Interviewer: The target is a DUF4376 domain-containing protein from Rhizobiaceae, possibly just one domain of it: MWTVDAAKMITAEQKADAARQTLCDAINAERTRRIVAGRVIDGIRVTGRDEDARNLTNLALAAQLRLAAQDTETLTTFRDGDNVDHELTPPQIMSLWQQSSEYVSALYAASWALKALDPIPADFADNSYWPE

The starting binder is an antibody Fv with these heavy and light variable domains: VH: DVQLQESGPGLVKPSQSLSLTCTVTGYSSSKIELWNWIRQFPGNELEWMGYIIYRGYKYYNPSLKSRISITRDTSKNQFFLQLNPVTTEDTATYYCARTDRSNYLLDYWGQGTLVTVSA VL: DIKMTQSPSLMSASPGEKVTMTCSASSSVFFVYWYQQKPRSSPKPWIYLYSNLASGVPARFSGSGSGTSYSLTISSMEAEDAATYYCQQLYEAYATFGAGTKLEIK

This is the structural model for those sequences.
Amino acid sequence: MWTVDAAKMITAEQKADAARQTLCDAINAERTRRIVAGRVIDGIRVTGRDEDARNLTNLALAAQLRLAAQDTETLTTFRDGDNVDHELTPPQIMSLWQQSSEYVSALYAASWALKALDPIPADFADNSYWPE
Amino acid sequence: DVQLQESGPGLVKPSQSLSLTCTVTGYSSSKIELWNWIRQFPGNELEWMGYIIYRGYKYYNPSLKSRISITRDTSKNQFFLQLNPVTTEDTATYYCARTDRSNYLLDYWGQGTLVTVSA
Amino acid sequence: DIKMTQSPSLMSASPGEKVTMTCSASSSVFFVYWYQQKPRSSPKPWIYLYSNLASGVPARFSGSGSGTSYSLTISSMEAEDAATYYCQQLYEAYATFGAGTKLEIK
């Protein structure tokens, strides 16, 4: 029978599980880095910090209300991740929000596809594994 | 345009190995995609079997893990399915399909090949 | 096990009618996709990330939903829309399909 001290021994299975979890955590961190950095959409750098996502979502809600009122022309100022101001119509705001949401979704899907692999690629941060 | 085409024997005896080839043409070499095998049973139920990526890493449906092998030959733009051993319950139309990296949609499917498992 | 239940399994619609079919998961899923399949043809991508139309899909189609409940809607049925529609979830890396809804033209 194992003693209490022997029960602290790490089994080969426990060590492999810990190593895999470490890689999964690193993949999650890489996903977060890519979400935060964002992408350029129609010449607009859309970043994905929580406040950036909240701002764009609020603008999309306002744009949707304008579209419901058949206003497709009123311009709203959007300041991008490079501090450049853009004057956007309601359809342009909706398009920006939709494309940003699709990118974030693709980043999540990529992270899950990577974590499912056995073994998990050590070079998971290579751009070829992630959406452009 | 990417095109996928399944090939292999249409008839396999029980307890033997099912082997199929998916040939990919028109493929762009620039991106990691998931290359899938999916089958459709009589009665139209679809089952995802597994995928492989260009680098040879793969993930299998747990229900098939003991019997399935997916491999690839990058020099011929082909990937392969082996299912061993098979039973009559493995009778299905087998599709290969690509998962698009940008939206994770199964965007290109082969025409499908019927495999009948019968004595 | 995540199970996808499609409802109804069979339905009919006359030209011009609004059509709605549903897909329910046994627990919350992250992404839902829809495929159209006609007889003797492979499935075709139709809707991705629950609400976005795949390339070439007519604007009369739409997708919606959240959590465990998703739907595909055709605003005005056309004869070419007669097909079987499959939902597919992606729960992490594992793909699961619903049993399909067969849509017939009256």

Where do they meet?

Designer: Along a helical stretch of the target, including E102, S105, A109, W112 and A113, and the following segment from L117 to E132. The light chain lies toward E102 and W112, while the heavy chain covers A109 onward. Numbering is sequential along each chain, and antibody residues are marked heavy or light. All structures and outcomes here are computed, not measured.

Interviewer: Does heavy R101K help or hurt binding?

Designer: It is predicted to help greatly. In CDR-H3, arginine rests against target W130 and P131, hydrogen-bonds to the W130 backbone and forms a salt bridge with E132. Lysine keeps only the salt bridge, and some light-chain contacts also disappear, so the contacts don't explain the gain. This becomes the best design so far.

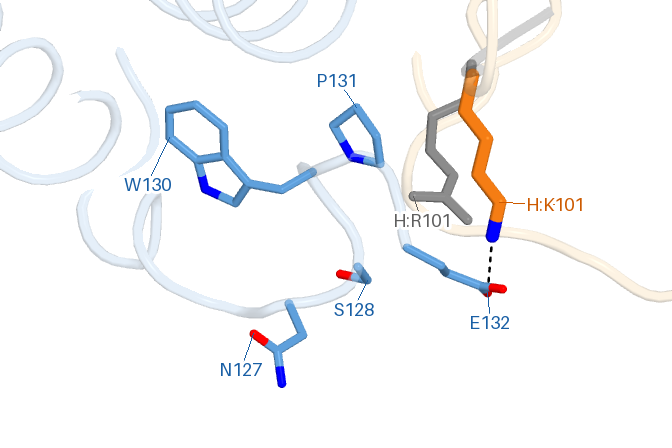
Heavy R101K near target S128, W130, P131 and E132, with the old side chain gray, the new one orange and target residues blue. Throughout, dashed lines are the polar contacts of just the one model drawn; the description keeps to bonds found in a majority of the models.

Interviewer: What would you expect from heavy S102I with light Y48F?

Designer: Much weaker predicted binding. Heavy S102 in CDR-H3 grazes target E102 and A106, and framework residue light Y48 leans on target E102. The variant has no reliable pose. Losing hydroxyls near a glutamate could be costly, but neither replacement is isolated.

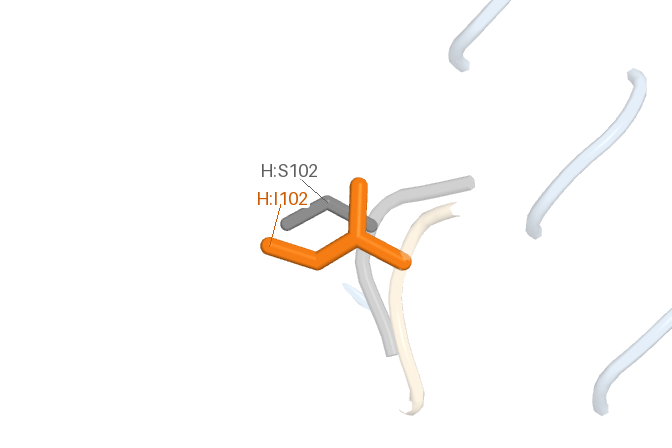
Heavy S102I, with no target residue close enough to be drawn.

Interviewer: Is heavy Y104P better, worse or the same?

Designer: Far worse, by prediction. This CDR-H3 tyrosine covers target A109 and A110, whose small side chains leave room for a ring. With proline, no convincing complex emerges. It probably removes that cover and constrains the loop's backbone.

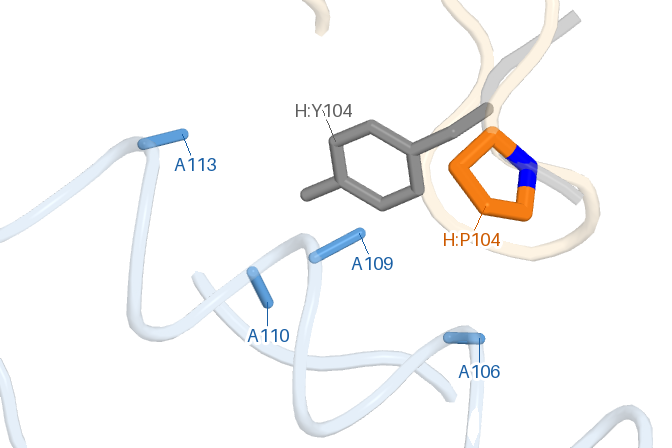
Heavy Y104P beside target A106, A109, A110 and A113.

Interviewer: Would heavy Y51F/R55M be preferred over the best design so far?

Designer: No, it is predicted to bind far less well. In CDR-H2, heavy Y51 hydrogen-bonds to the target's A113 backbone, and heavy R55 forms a salt bridge with D123. Phenylalanine lacks the hydroxyl and only brushes L117, while uncharged methionine only brushes Y129. Either loss could be responsible.

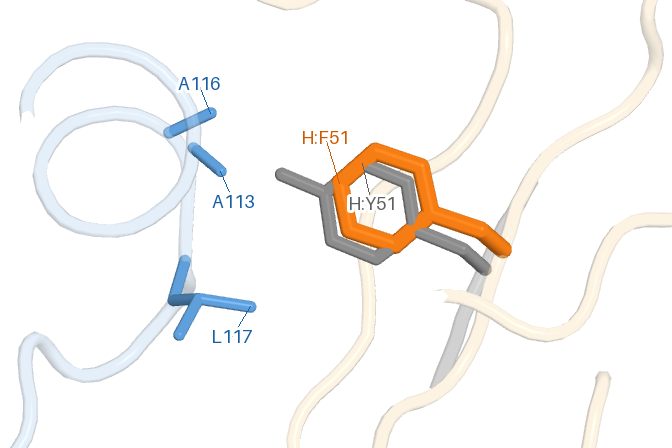
Heavy Y51F beside target A113, A116 and L117.

Interviewer: Does light F31L help or hurt?

Designer: Neither, in the prediction. Leucine sits against target S105 and W112 just as phenylalanine does, suggesting that this CDR-L1 position can use hydrophobic bulk without a ring. Phenylalanine stays.

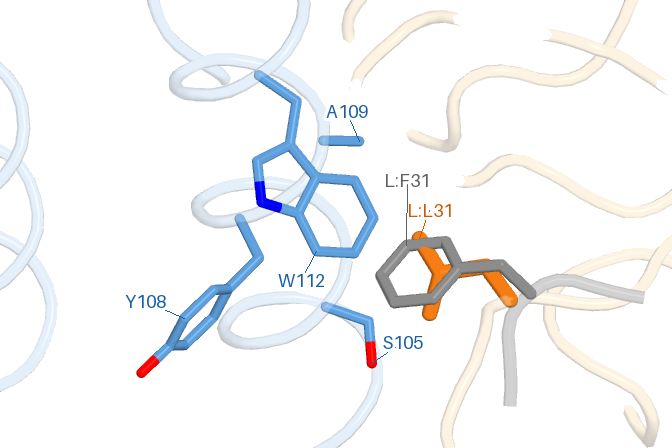
Light F31L beside target S105, Y108, A109 and W112.

Interviewer: What should heavy Y51L do to binding?

Designer: Probably weaken it greatly, as the model finds no dependable pose. Leucine can neither reach as far as tyrosine nor hydrogen-bond to the target's A113 backbone. Both variants at this position remove the hydroxyl, which suggests that bond matters.

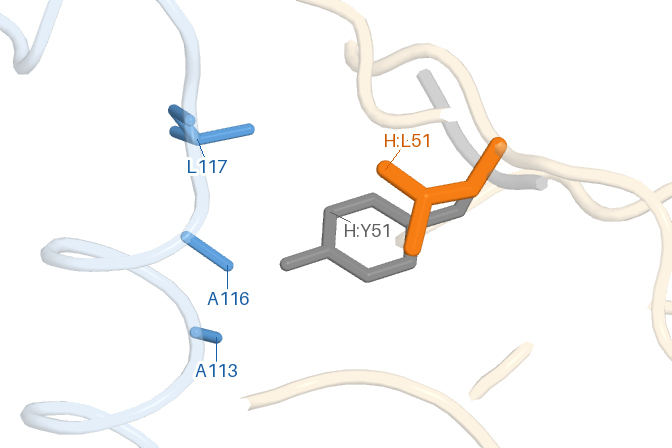
Heavy Y51L beside target A113, A116 and L117.

Interviewer: How does heavy Y59N with light F31L compare?

Designer: It is predicted to bind about the same. Asparagine in CDR-H2 keeps the tyrosine's contact with target A116, and the leucine meets A109 as well as S105 and W112. Elsewhere, heavy K31 gains a salt bridge with target D123, and light F30 settles against Y108 and W112. The extra contacts bring no clear advantage, so neither replacement is kept.

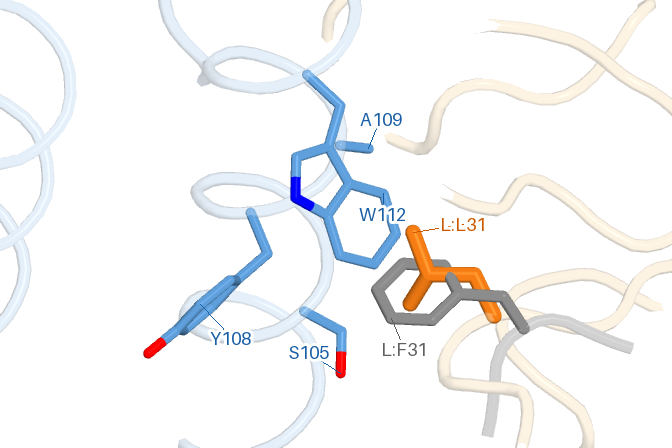
Light F31L, in the double variant, beside target S105, Y108, A109 and W112.

Interviewer: Would you prefer heavy I53E?

Designer: No, its predicted binding is far poorer, with no trustworthy pose. This CDR-H2 isoleucine only just reaches target L117 and Y129. Even so, glutamate may put a poorly solvated charge beside those largely nonpolar side chains.

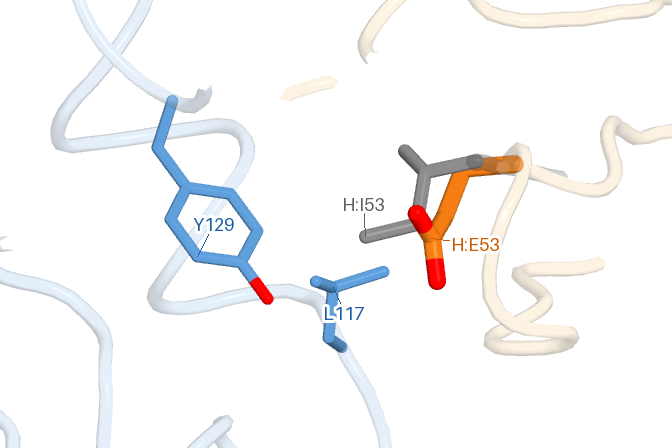
Heavy I53E beside target L117 and Y129.

Interviewer: Does heavy I32R with light F31Y help or hurt?

Designer: It is predicted to hurt badly. Heavy I32 in CDR-H1 lies against target S128 and Y129, and light F31 against S105 and W112. The variant cannot be placed with confidence. A long, charged arginine or an added hydroxyl might fit poorly, but their effects can't be separated.

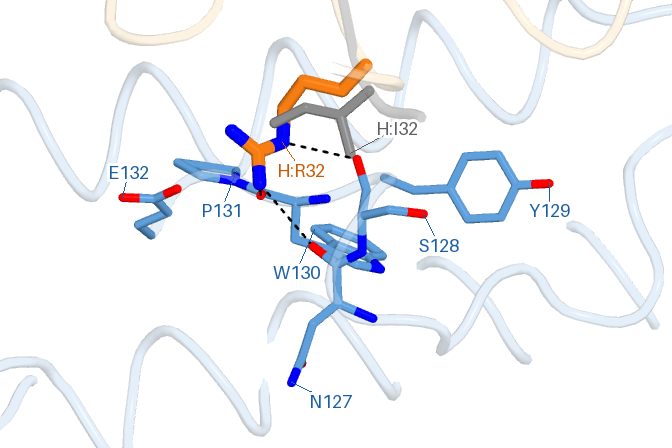
Heavy I32R beside target N127, S128, Y129 and W130.

Interviewer: What do you expect of light N52S/L90N?

Designer: Stronger predicted binding. In CDR-L2, serine trades asparagine's hydrogen bond with target Q98 for one with E102, whose carboxylate suits a hydroxyl donor. In CDR-L3, light L90 skims target A109, and asparagine skims W112 too. Light F30 and light Y91 gain contact with W112 as light E92 loses it, and heavy Y57 reaches target I120. Neither replacement earns the credit alone, and both join heavy R101K in the best design so far.

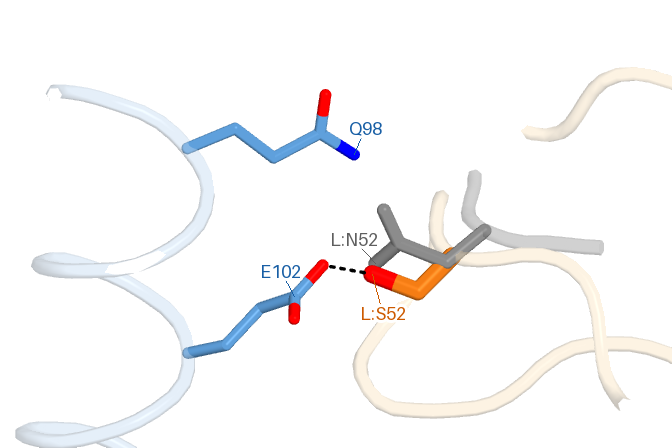
Light N52S beside target Q98 and E102.

Interviewer: Is heavy Y104R better, worse or the same?

Designer: Much worse in the model, with no credible pose. Target A109 and A110 offer a small nonpolar surface and nothing to balance arginine's charge. Like proline, arginine gives up the aromatic ring, which may be what this patch needs.

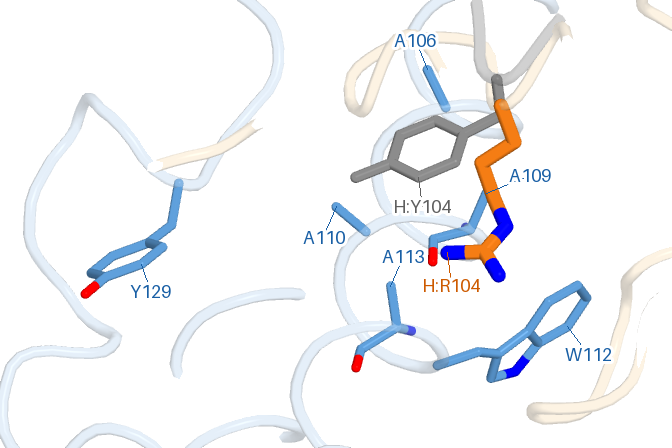
Heavy Y104R laid onto the earlier design's pose, near target A109, A110, W112 and A113.

Interviewer: Would heavy R55Y/K58R be preferred?

Designer: No, the best design so far is predicted to bind far better, and the variant's pose is uncertain. Heavy R55 pairs with target D123 and hydrogen-bonds to Y129, while heavy K58 bonds backbone to backbone with D118. Arginine could keep a backbone bond, so I suspect the lost salt bridge, though heavy R55 is never replaced alone.

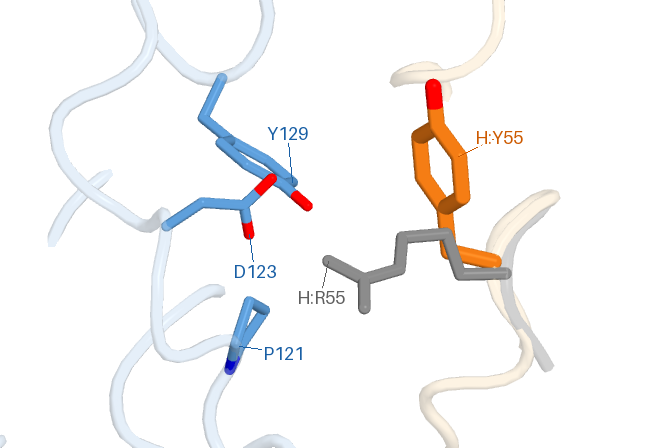
Heavy R55Y laid onto the earlier design's pose, near target P121, D123 and Y129.

Interviewer: Does light F31E/E92L help or hurt?

Designer: It hurts severely, by prediction. Glutamate at light 31 loses target W112 and hardly reaches S105. Leucine at light 92, in CDR-L3, is as marginal against W112 as the glutamate it replaces. The heavy chain also loses contacts with target L117, I120 and S128.

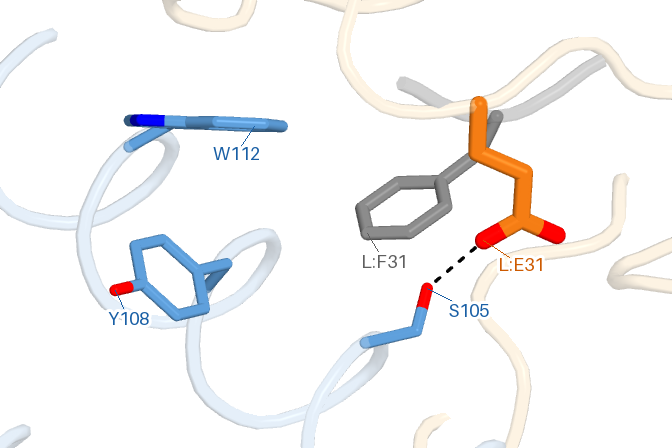
Light F31E, in the double variant, beside target S105, Y108 and W112.

Interviewer: What would light F31E do alone?

Designer: Probably weaken binding greatly, and no reliable pose is found. This replacement is therefore enough to cause a large drop. Since leucine is tolerated, the likely trouble is a charge where target W112 favors a hydrophobic neighbor.

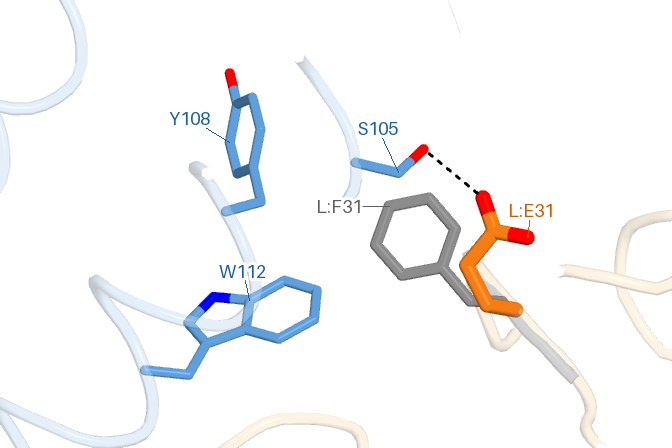
Light F31E alone beside target S105, Y108 and W112.

Interviewer: How does heavy I32G/Y104F compare?

Designer: It is predicted to be better. Glycine gives up isoleucine's packing against target S128 and Y129 but makes a backbone hydrogen bond with S128. Phenylalanine still covers A109 and A110, so the tyrosine hydroxyl seems dispensable. Heavy K101 now rests on target S128 and shifts its hydrogen bond from that residue's backbone to W130's. Both replacements are kept, with their separate contributions unknown.

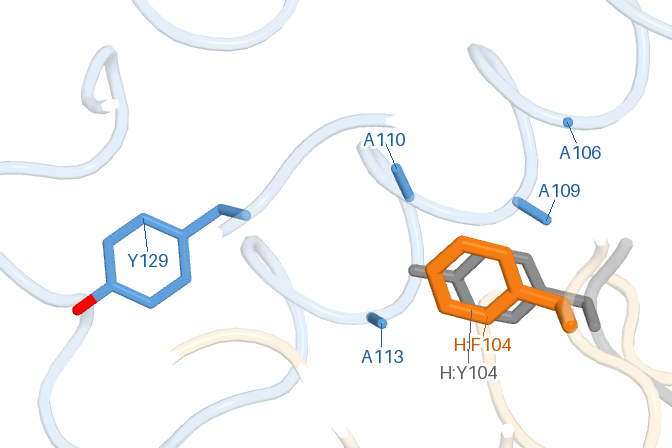
Heavy Y104F beside target A109, A110, A113 and Y129.

Interviewer: Which design is best overall?

Designer: The one with heavy I32G/R101K/Y104F and light N52S/L90N. It has a confidently modelled interface and far better predicted binding than the start: VH: DVQLQESGPGLVKPSQSLSLTCTVTGYSSSKGELWNWIRQFPGNELEWMGYIIYRGYKYYNPSLKSRISITRDTSKNQFFLQLNPVTTEDTATYYCARTDKSNFLLDYWGQGTLVTVSA VL: DIKMTQSPSLMSASPGEKVTMTCSASSSVFFVYWYQQKPRSSPKPWIYLYSSLASGVPARFSGSGSGTSYSLTISSMEAEDAATYYCQQNYEAYATFGAGTKLEIK

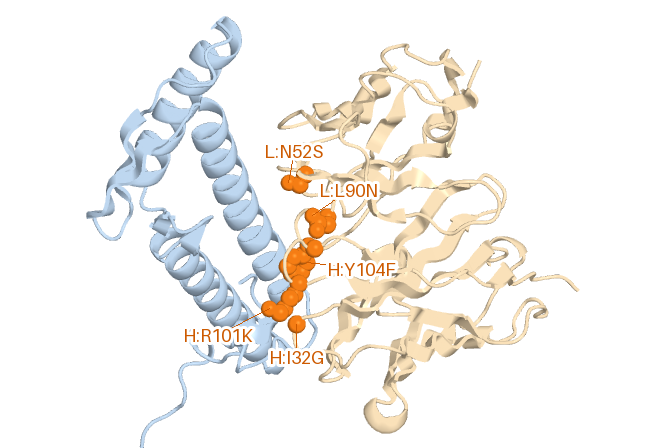
The final complex, with the target pale blue, the binder pale orange and side chains that differ from the start as orange spheres.

Interviewer: What does this target want from a binder?

Designer: The predictions favor nonpolar cover on its helical face: an aromatic ring at heavy 104 over A109 and A110, and phenylalanine or leucine at light 31 against W112. Around L117, they favor isoleucine at heavy 53 and tyrosine at heavy 51, whose hydroxyl reaches the A113 backbone. Near S128 and W130, lysine is preferred to arginine at heavy 101.

Paired replacements give more tentative support to arginine at heavy 55 for target D123, serine at light 52 for E102, asparagine at light 90 and glycine at heavy 32. The predictions argue against glutamate at light 31 or heavy 53, proline or arginine at heavy 104, and losing the hydroxyl at heavy 51.